Interviewer: The target is the excinuclease UvrABC ATPase subunit from Flavobacterium, possibly a single domain of it, and the binder is a nanobody. Residue numbers simply count along each chain.

Target sequence: MVELIDFLQGRRISILTPKLKSFSGDLKKVSQEIEDYGFFKLRINGKMIDVDQINTIKTNSNFVFDIDVVIDRLTLNKDNNIISQFLKSLSIALRHGDGSKIVVFLDFDTKEEFRFQMSEDILKNIQL

Starting binder sequence: QVQLVESGGGLVQAGGSLRLSCTASGRTFSEFQMAWFRQAPGKERDRVSAISARDGNTWYHDSVKGRFTISRDNAKNTVYLQMNSLKPEDTAVYYCAALELLTEDEVEFLDYWGQGTQVTVSS

Structure prediction before any mutation:
Amino acid sequence: MVELIDFLQGRRISILTPKLKSFSGDLKKVSQEIEDYGFFKLRINGKMIDVDQINTIKTNSNFVFDIDVVIDRLTLNKDNNIISQFLKSLSIALRHGDGSKIVVFLDFDTKEEFRFQMSEDILKNIQL
Amino acid sequence: QVQLVESGGGLVQAGGSLRLSCTASGRTFSEFQMAWFRQAPGKERDRVSAISARDGNTWYHDSVKGRFTISRDNAKNTVYLQMNSLKPEDTAVYYCAALELLTEDEVEFLDYWGQGTQVTVSS
């Protein structure tokens, strides 16, 4: 946990969780289910899309979809309130993910993407 | 405008291998999902394989898993389909497709297609 926080320290990040990989089913149905859980933004095939925009498009059955749910955005620092928000967002990401325990951090300023598989020790820390 | 040109098709005996290539022109395709489709006579066109633009994530139809491998070389604007252990039921016209997701004003799914290359697998 300390290594992850130190690595992300000072970054403006989006926290995403992989939900579906190479999905070839009904995109509108899946996005509605995600909205019902209270999420309003997805990353689909690498593009940030608001869930309500999906309802207005013509779907294309030729596509497969990599779907990540955007969980939170924050500037990470060592303030106790920020660390608490970060840990809560990690817990939410793991609850709504695909079971792989991967959480994605996207640096808003550098556009760098970091994919971390949460270890057993990290998982114990975020369940407090 | 994106133009896709397939190559590498032909006649091969069952158990053999072919490597299909598809080269894009007009735009760099590093932002496209690339895919291979096939259509046998009298059948609907089916997706065979796809490869993501960003993460290298791949998808395979169950009938080709373990036998076919999709890969891409973004520097050459080229996607490949390595086809091993070919079977007569793999006989089809194989199409390359580029799939673009636009998000600026409206969300839009655009697809671009090659002319196809024939693959024939003899018994």

Every structure and outcome we discuss is computed, not measured: none of these binders has been made or tested, so all effects on binding are predictions. The reference is the best design so far, beginning with the starting one. How does the first step, R54→S with D55→M, change binding to the target?

Designer: It is predicted to erode binding, so the reference stays. Both residues sit in CDR2. In the reference, R54 forms a salt bridge with target E113 and lies against G46, though close to the like charge of R43. D55 pairs with target R115 but sits near E113, also negative. The model gives no reliable placement for S54 or M55. A likely reason is that neither uncharged side chain can replace those salt bridges.

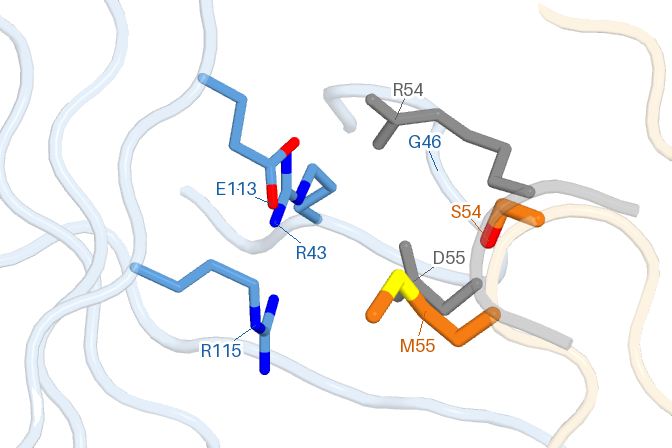
R54→S and D55→M near target residues R43, G46, E113 and R115, with the old side chains in gray, the new ones in orange and the target in blue. Each close-up shows one of several predicted models, with close polar atoms joined by dashes; the text follows the consensus of the predictions, so the two can differ.

Interviewer: Could you check whether R54→L, F109→H and L110→I together give the target a stronger partner than the reference?

Designer: No, a much weaker one is predicted, and none of the three is kept. R54 is the CDR2 arginine paired with E113. F109, in CDR3, lies among target residues L27, I57, T59, N60, F63 and F65, while its neighbor L110 only grazes F63. The new side chains have no dependable modelled position. Histidine is more polar than phenylalanine and may suit that largely greasy patch less well, but the step can't separate the three replacements.

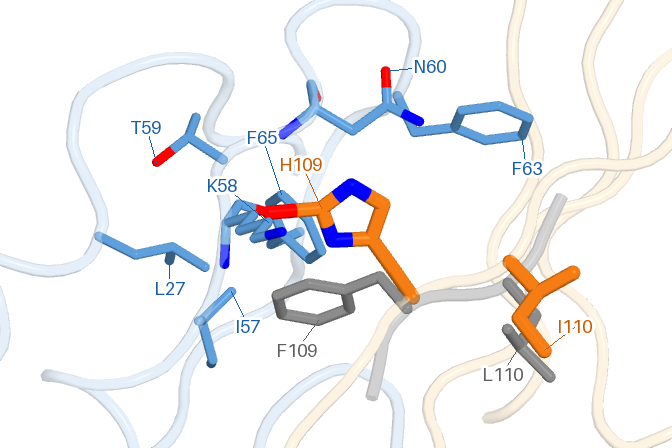
F109→H and L110→I near target residues L27, I57, K58, T59, N60, F63 and F65.

Interviewer: Suppose L110→I were built by itself. Would it beat the reference at binding the target?

Designer: Probably not; it is predicted to fall short, and L110 stays. This CDR3 leucine makes only marginal contact with target F63, and the isoleucine can't be placed with confidence. The two side chains are equally nonpolar and similar in size, so the contacts don't explain the loss.

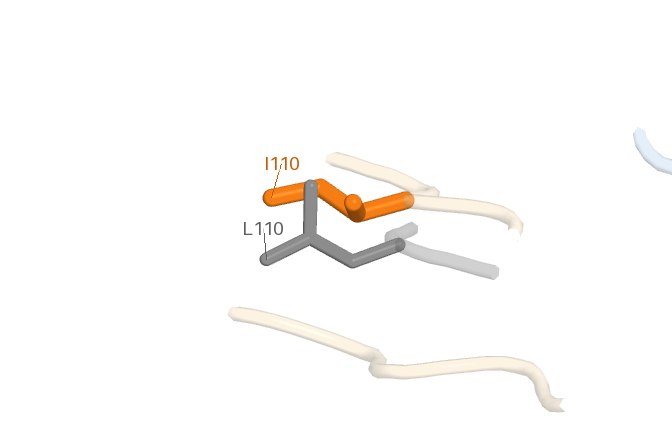
L110→I in CDR3, with no target residue close enough to be drawn.

Interviewer: If you tried L99→I, L110→Q and D111→E together, what outcome for binding would you anticipate?

Designer: A decline is predicted, and the reference is unchanged. All three are in CDR3. L99 rests against target N62 and F63, L110 is at the margin near F63, and D111 hydrogen-bonds to N62. No trustworthy pose emerges for the replacements. The step may disturb the contacts around N62, but it can't say which replacement is responsible.

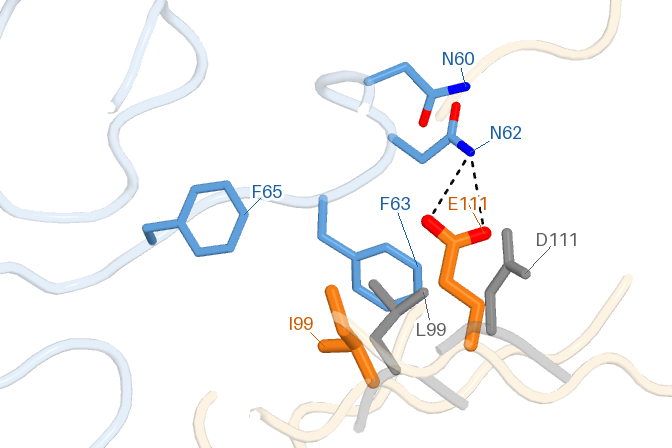
L99→I and D111→E near target residues N60, N62, F63 and F65.

Interviewer: Should I expect N57→I to leave binding intact, or change it?

Designer: Change it, for the worse, according to the prediction; N57 remains. This CDR2 asparagine hydrogen-bonds to target D66 and lies against K21. The isoleucine has no confident modelled contacts. Its side chain cannot hydrogen-bond, which probably leaves the charged D66 without a partner here.

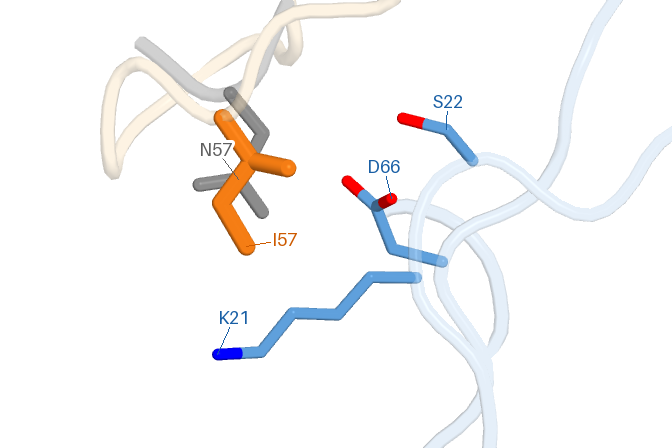
N57→I near target residues K21, S22 and D66.

Interviewer: Briefly, how does L101→N change binding?

Designer: It is predicted to erode binding badly, so L101 is retained. L101 is in CDR3, nestled against target I44, K47 and I49. Where N101 would settle is unclear in the model. Asparagine is smaller and polar, so it probably gives up nonpolar contact with the two isoleucines.

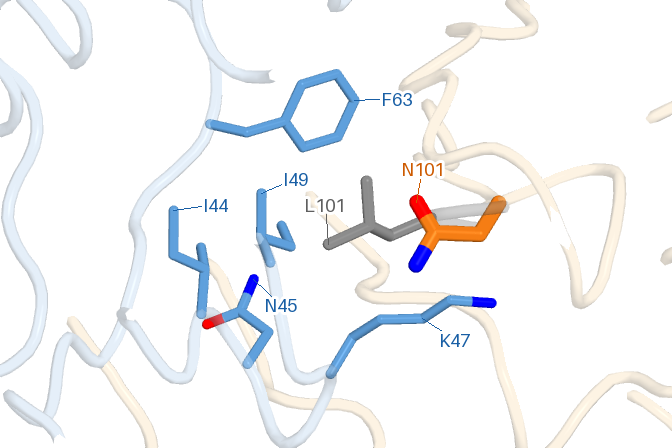
L101→N near target residues I44, N45, K47, I49 and F63.

Interviewer: Does E100→V give the target a stronger partner than the reference?

Designer: No, a weaker one is predicted, and E100 stays. This CDR3 glutamate has only a fleeting contact with target F63, and V100 has no clear modelled pose. The replacement removes a negative charge, but nothing in the contacts shows why that should matter.

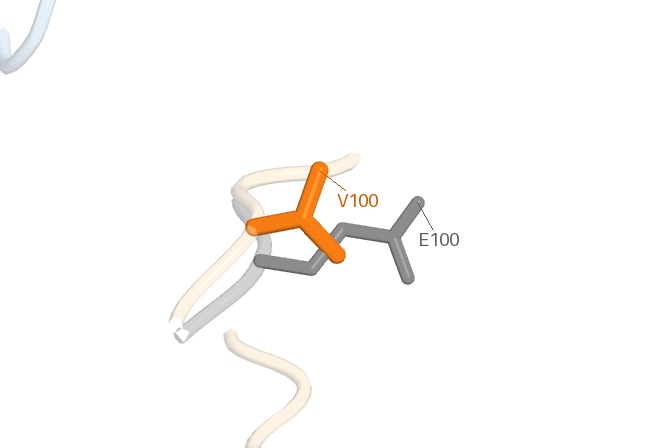
E100→V in CDR3, with no target residue close enough to be drawn.

Interviewer: If the L101→R variant were built, would it beat the reference?

Designer: Probably not; it is predicted to fall far short. The reference keeps L101 and its contacts with target I44, K47 and I49. The arginine's position is not resolved with confidence. It would bring a positive charge to a spot beside K47, also positive, and that is a plausible reason for the large loss.

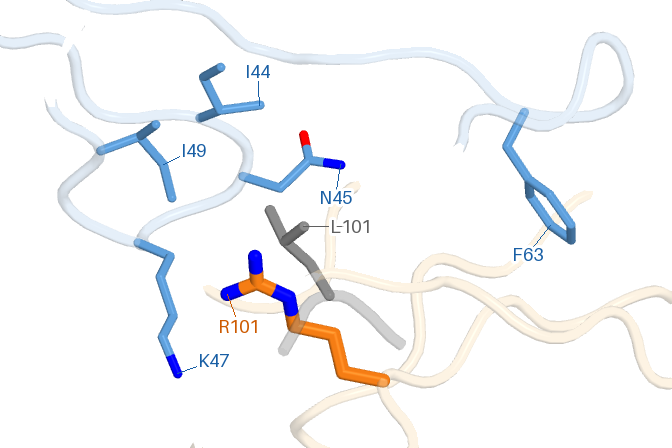
L101→R near target residues I44, N45, K47, I49 and F63.

Interviewer: What would you anticipate from D55→Y, L101→I and T103→V made together?

Designer: An improvement is predicted, and all three are carried forward. In CDR2, D55 had paired with target R115 while sitting near E113. Y55 hydrogen-bonds to both and lies against R115. In CDR3, I101 touches N45 and K47 where L101 touched I44, K47 and I49, while V103 keeps T103's contacts with K47 and I49. Elsewhere, S52 gains a hydrogen bond to D66, and W113 lets go of N62. Losing the like charge near E113 may help, but the three replacements can't be credited separately.

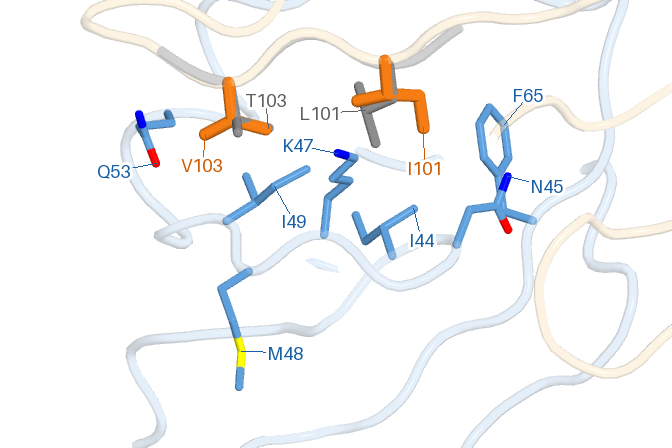
L101→I and T103→V near target residues I44, N45, K47, M48, I49, Q53 and F65.

Interviewer: Should I expect R54→K to leave binding intact, or change it?

Designer: Leave it about intact, by the prediction, so the reference keeps R54. Both side chains form a salt bridge with target E113, and both sit near the like charge of R43. Swapping one positive residue for another seems to preserve the same balance.

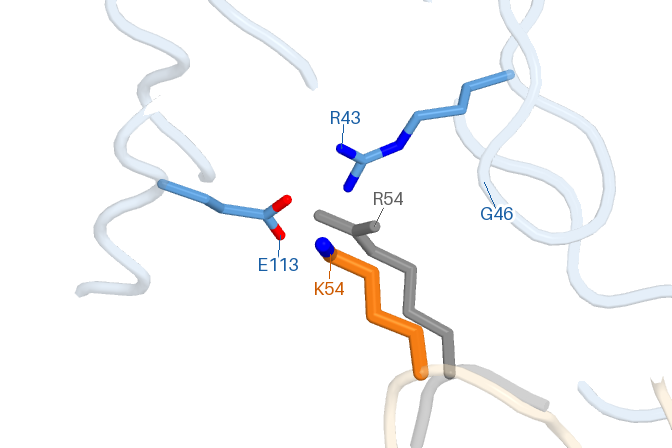
R54→K near target residues R43, G46 and E113.

Interviewer: What does I101→Q do to binding?

Designer: It is predicted to erode it, and I101 stays. The isoleucine rests on target N45 and K47. Q101 still touches N45 and adds hydrogen bonds to N45 and to the backbone of I44, but it gives up K47, and S52 loses its hydrogen bond to D66. The new polar contacts apparently don't compensate, perhaps because this spot favors a nonpolar side chain.

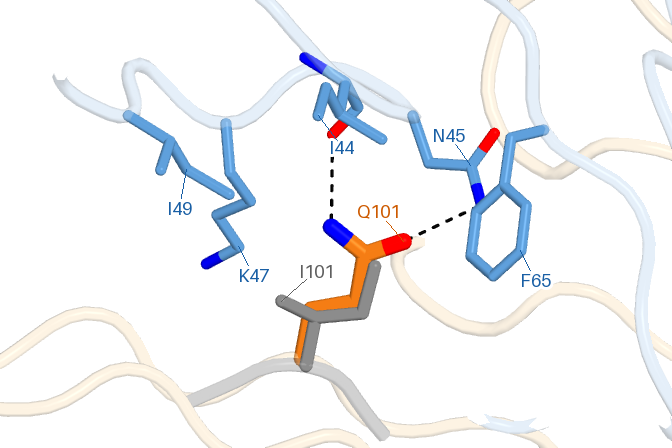
I101→Q near target residues I44, N45, K47, I49 and F65.

Interviewer: Does R54→V make a stronger partner than the reference?

Designer: Yes, a stronger one is predicted, and V54 is carried forward. R54 had its salt bridge with target E113 but also sat near positive R43. V54 has no lasting contact with the target at all. The gain may come from removing the like charge beside R43, which the lysine had kept.

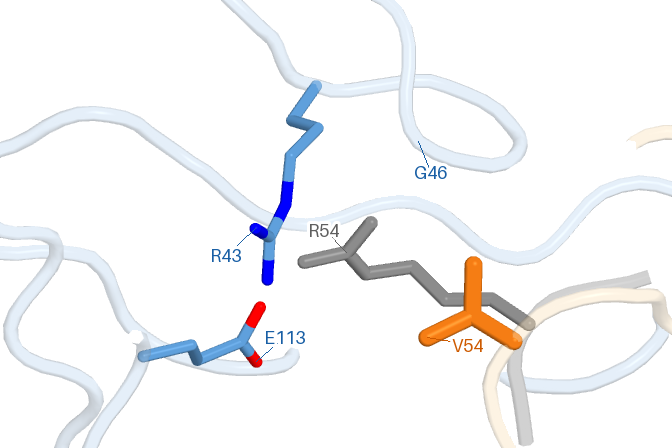
R54→V near target residues R43, G46 and E113.

Interviewer: Were A53→P built, would it beat the reference?

Designer: Most likely, yes, as predicted, and P53 joins the reference. A53, in CDR2, had no steady target contact, whereas P53 lies against N45. Nearby, the backbone of V54 gains a hydrogen bond to R115, and Y55 exchanges its hydrogen bond to E113 for one to D68 while also resting on D66. There are costs: R47 loses contact with V64, and I101 with K47. The larger proline side chain probably helps by reaching N45.

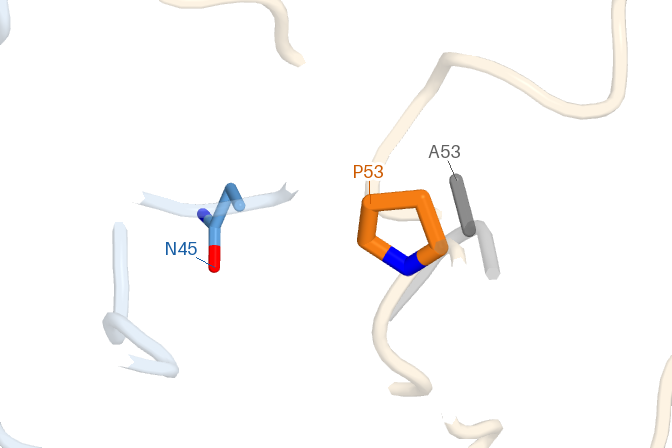
A53→P near target residue N45.

Interviewer: If you tried S52→T and F109→L together, what would you anticipate?

Designer: An improvement is predicted, and both are carried forward. T52, in CDR2, keeps the hydrogen bond to target D66 and also rests against it. F109 has no steady contact in the current reference, but L109 settles against I57, N60, F63 and F65, and its backbone hydrogen-bonds to N60. E31 regains its salt bridge with K47, while Y55 loses V104 and W59 loses S22. The added nonpolar contact at 109 is a reasonable explanation, though the step doesn't separate it from the threonine.

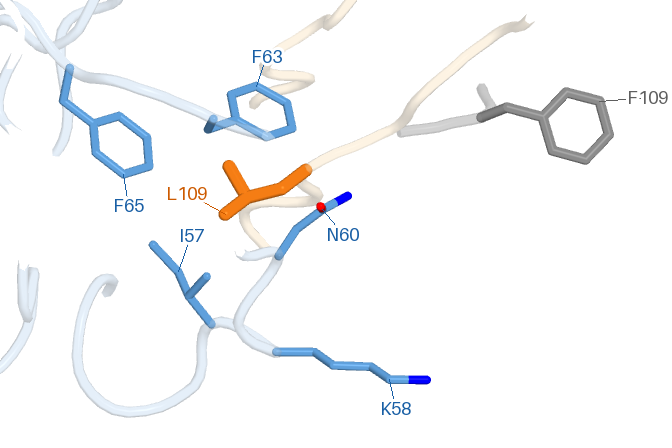
F109→L near target residues I57, K58, N60, F63 and F65, with the old binder laid onto the new pose.

Interviewer: Should I expect Y55→R with V107→L to leave binding intact, or change it?

Designer: Change it, for the worse, according to the prediction; neither is kept. Y55 hydrogen-bonds to target R43 and D68 and touches D66, D68 and R115. R55 retains only R115, a like charge. L107, in CDR3, keeps V107's contacts with I49, Q53 and I57 and adds I54, while L109 loses F65. The charge clash at 55 is a likely factor, but this pair can't assign the blame.

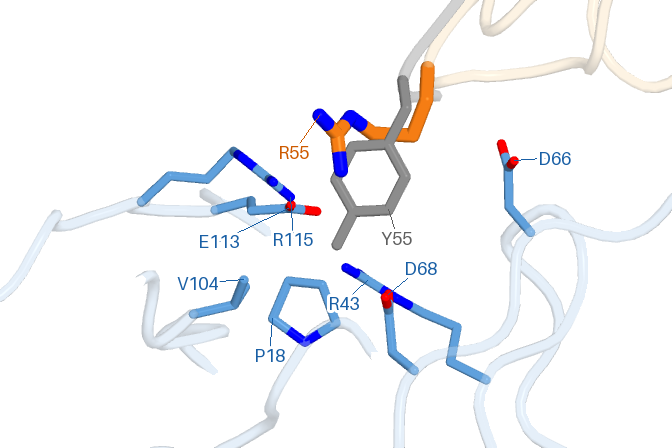
Y55→R near target residues P18, R43, D66, D68, V104, E113 and R115.

Interviewer: How does I101→W change binding, in brief?

Designer: It is predicted to erode it severely, so I101 stays. The isoleucine touches target I44, N45, K47, F63 and F65. W101 keeps all five and adds I49 and I57, yet E31 loses its salt bridge with K47, F37 loses N62, and R47 loses its hydrogen bond to the backbone of S61. Tryptophan may simply be too large here, gaining contacts locally at the expense of others.

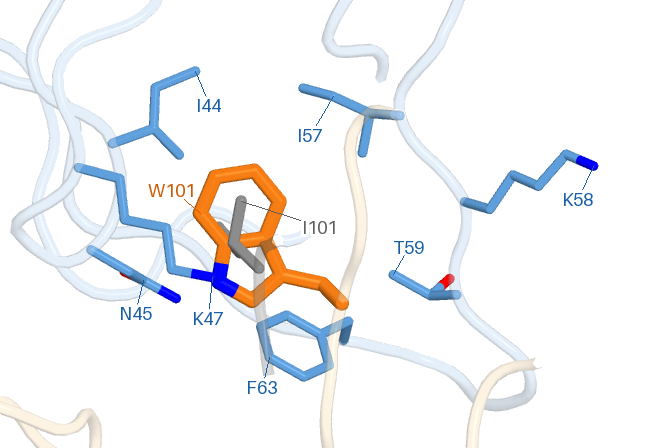
I101→W near target residues I44, N45, K47, I57, K58, T59 and F63.

Interviewer: Could Y55→R, E108→V and L110→I together give a stronger partner than the reference?

Designer: No, a weaker one is predicted, and all three are dropped. R55 forms a salt bridge with target D68 but loses the tyrosine's hydrogen bond to R43 and lies against the like-charged R115. In CDR3, neither E108 nor V108 has a steady target contact, and I110 has none either. Q33, A35 and F37 gain contact with F63, while R47 loses its hydrogen bond to the backbone of S61. The positive charge near R115 may contribute, but the replacements remain entangled.

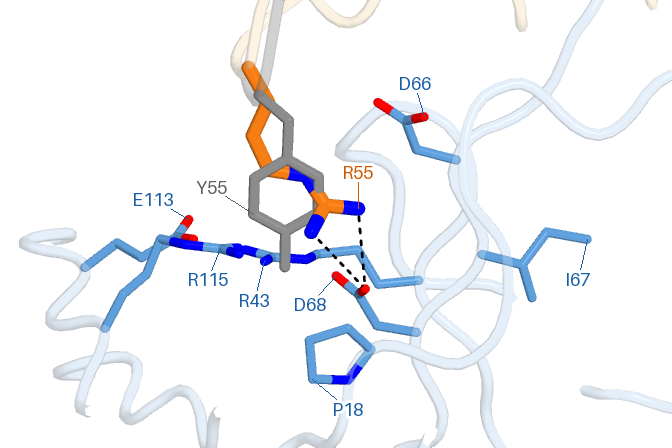
Y55→R near target residues P18, R43, D66, I67, D68, E113 and R115.

Interviewer: And if Y55→R were built alone, would it beat the reference?

Designer: Probably not; it is predicted to fall far short, and Y55 stays. R55 again pairs with target D68, but now sits near the like charges of both R43 and R115. E31 loses its salt bridge with K47, and V103 loses K47 and I49. With no other replacement involved, this loss belongs to Y55→R, and charge repulsion is the likeliest reason.

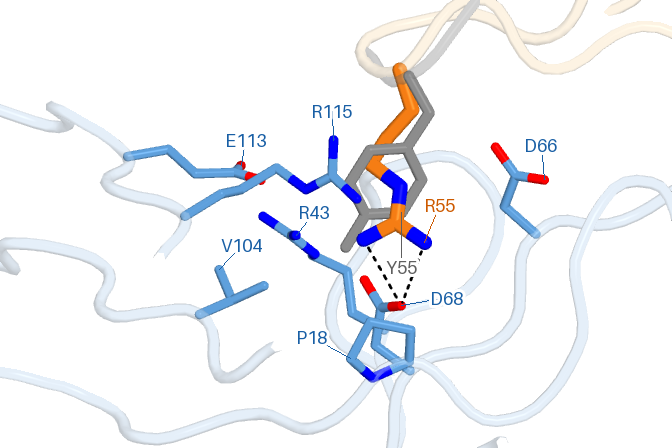
Y55→R near target residues P18, R43, D66, D68, V104, E113 and R115.

Interviewer: Which design is the best overall?

Designer: The one reached with S52→T and F109→L. It also carries A53→P, R54→V, D55→Y, L101→I and T103→V, and is predicted to bind far better than the starting design.

Final binder sequence: QVQLVESGGGLVQAGGSLRLSCTASGRTFSEFQMAWFRQAPGKERDRVSAITPVYGNTWYHDSVKGRFTISRDNAKNTVYLQMNSLKPEDTAVYYCAALEILVEDEVELLDYWGQGTQVTVSS

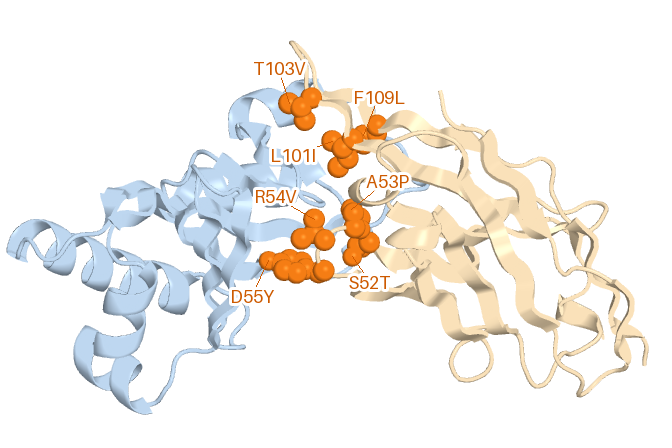
The whole final complex, with the target in pale blue, the binder in pale orange and the side chains that differ from the start as orange spheres.

Interviewer: So what does this target want from a binder?

Designer: The predictions favor a nonpolar CDR3 surface alongside a CDR2 that handles charge carefully. Position 101 faces I44, N45, K47, F63 and F65 and favors a mid-sized nonpolar side chain: asparagine, glutamine, arginine and bulky tryptophan are all predicted to weaken binding. Valine at 103 and leucine at 109 fit the same nonpolar theme, but each arrived with other replacements, so their own shares are uncertain.

In CDR2, position 55 favors tyrosine, which can hydrogen-bond to R43 and D68 without adding charge. Arginine there is best avoided beside R43 and R115. At 54, uncharged valine is predicted to beat arginine, and lysine merely matches arginine. Proline at 53 helps by prediction, and asparagine at 57 is worth keeping for D66. Threonine at 52 also suits D66, though its separate effect is unknown.

Around these, E31 pairs with K47, while the side chains of Q33 and R47 hydrogen-bond to the target backbone at V64 and at S61 and N62. Those three were never varied, so keeping them is sensible rather than proven. L110 and E100 are also best left alone: L110→I and E100→V each lower predicted binding, for reasons the contacts don't reveal. Contact counting has limits too, since valine at 54 helps while touching nothing steadily, and tryptophan at 101 touches more yet does far worse.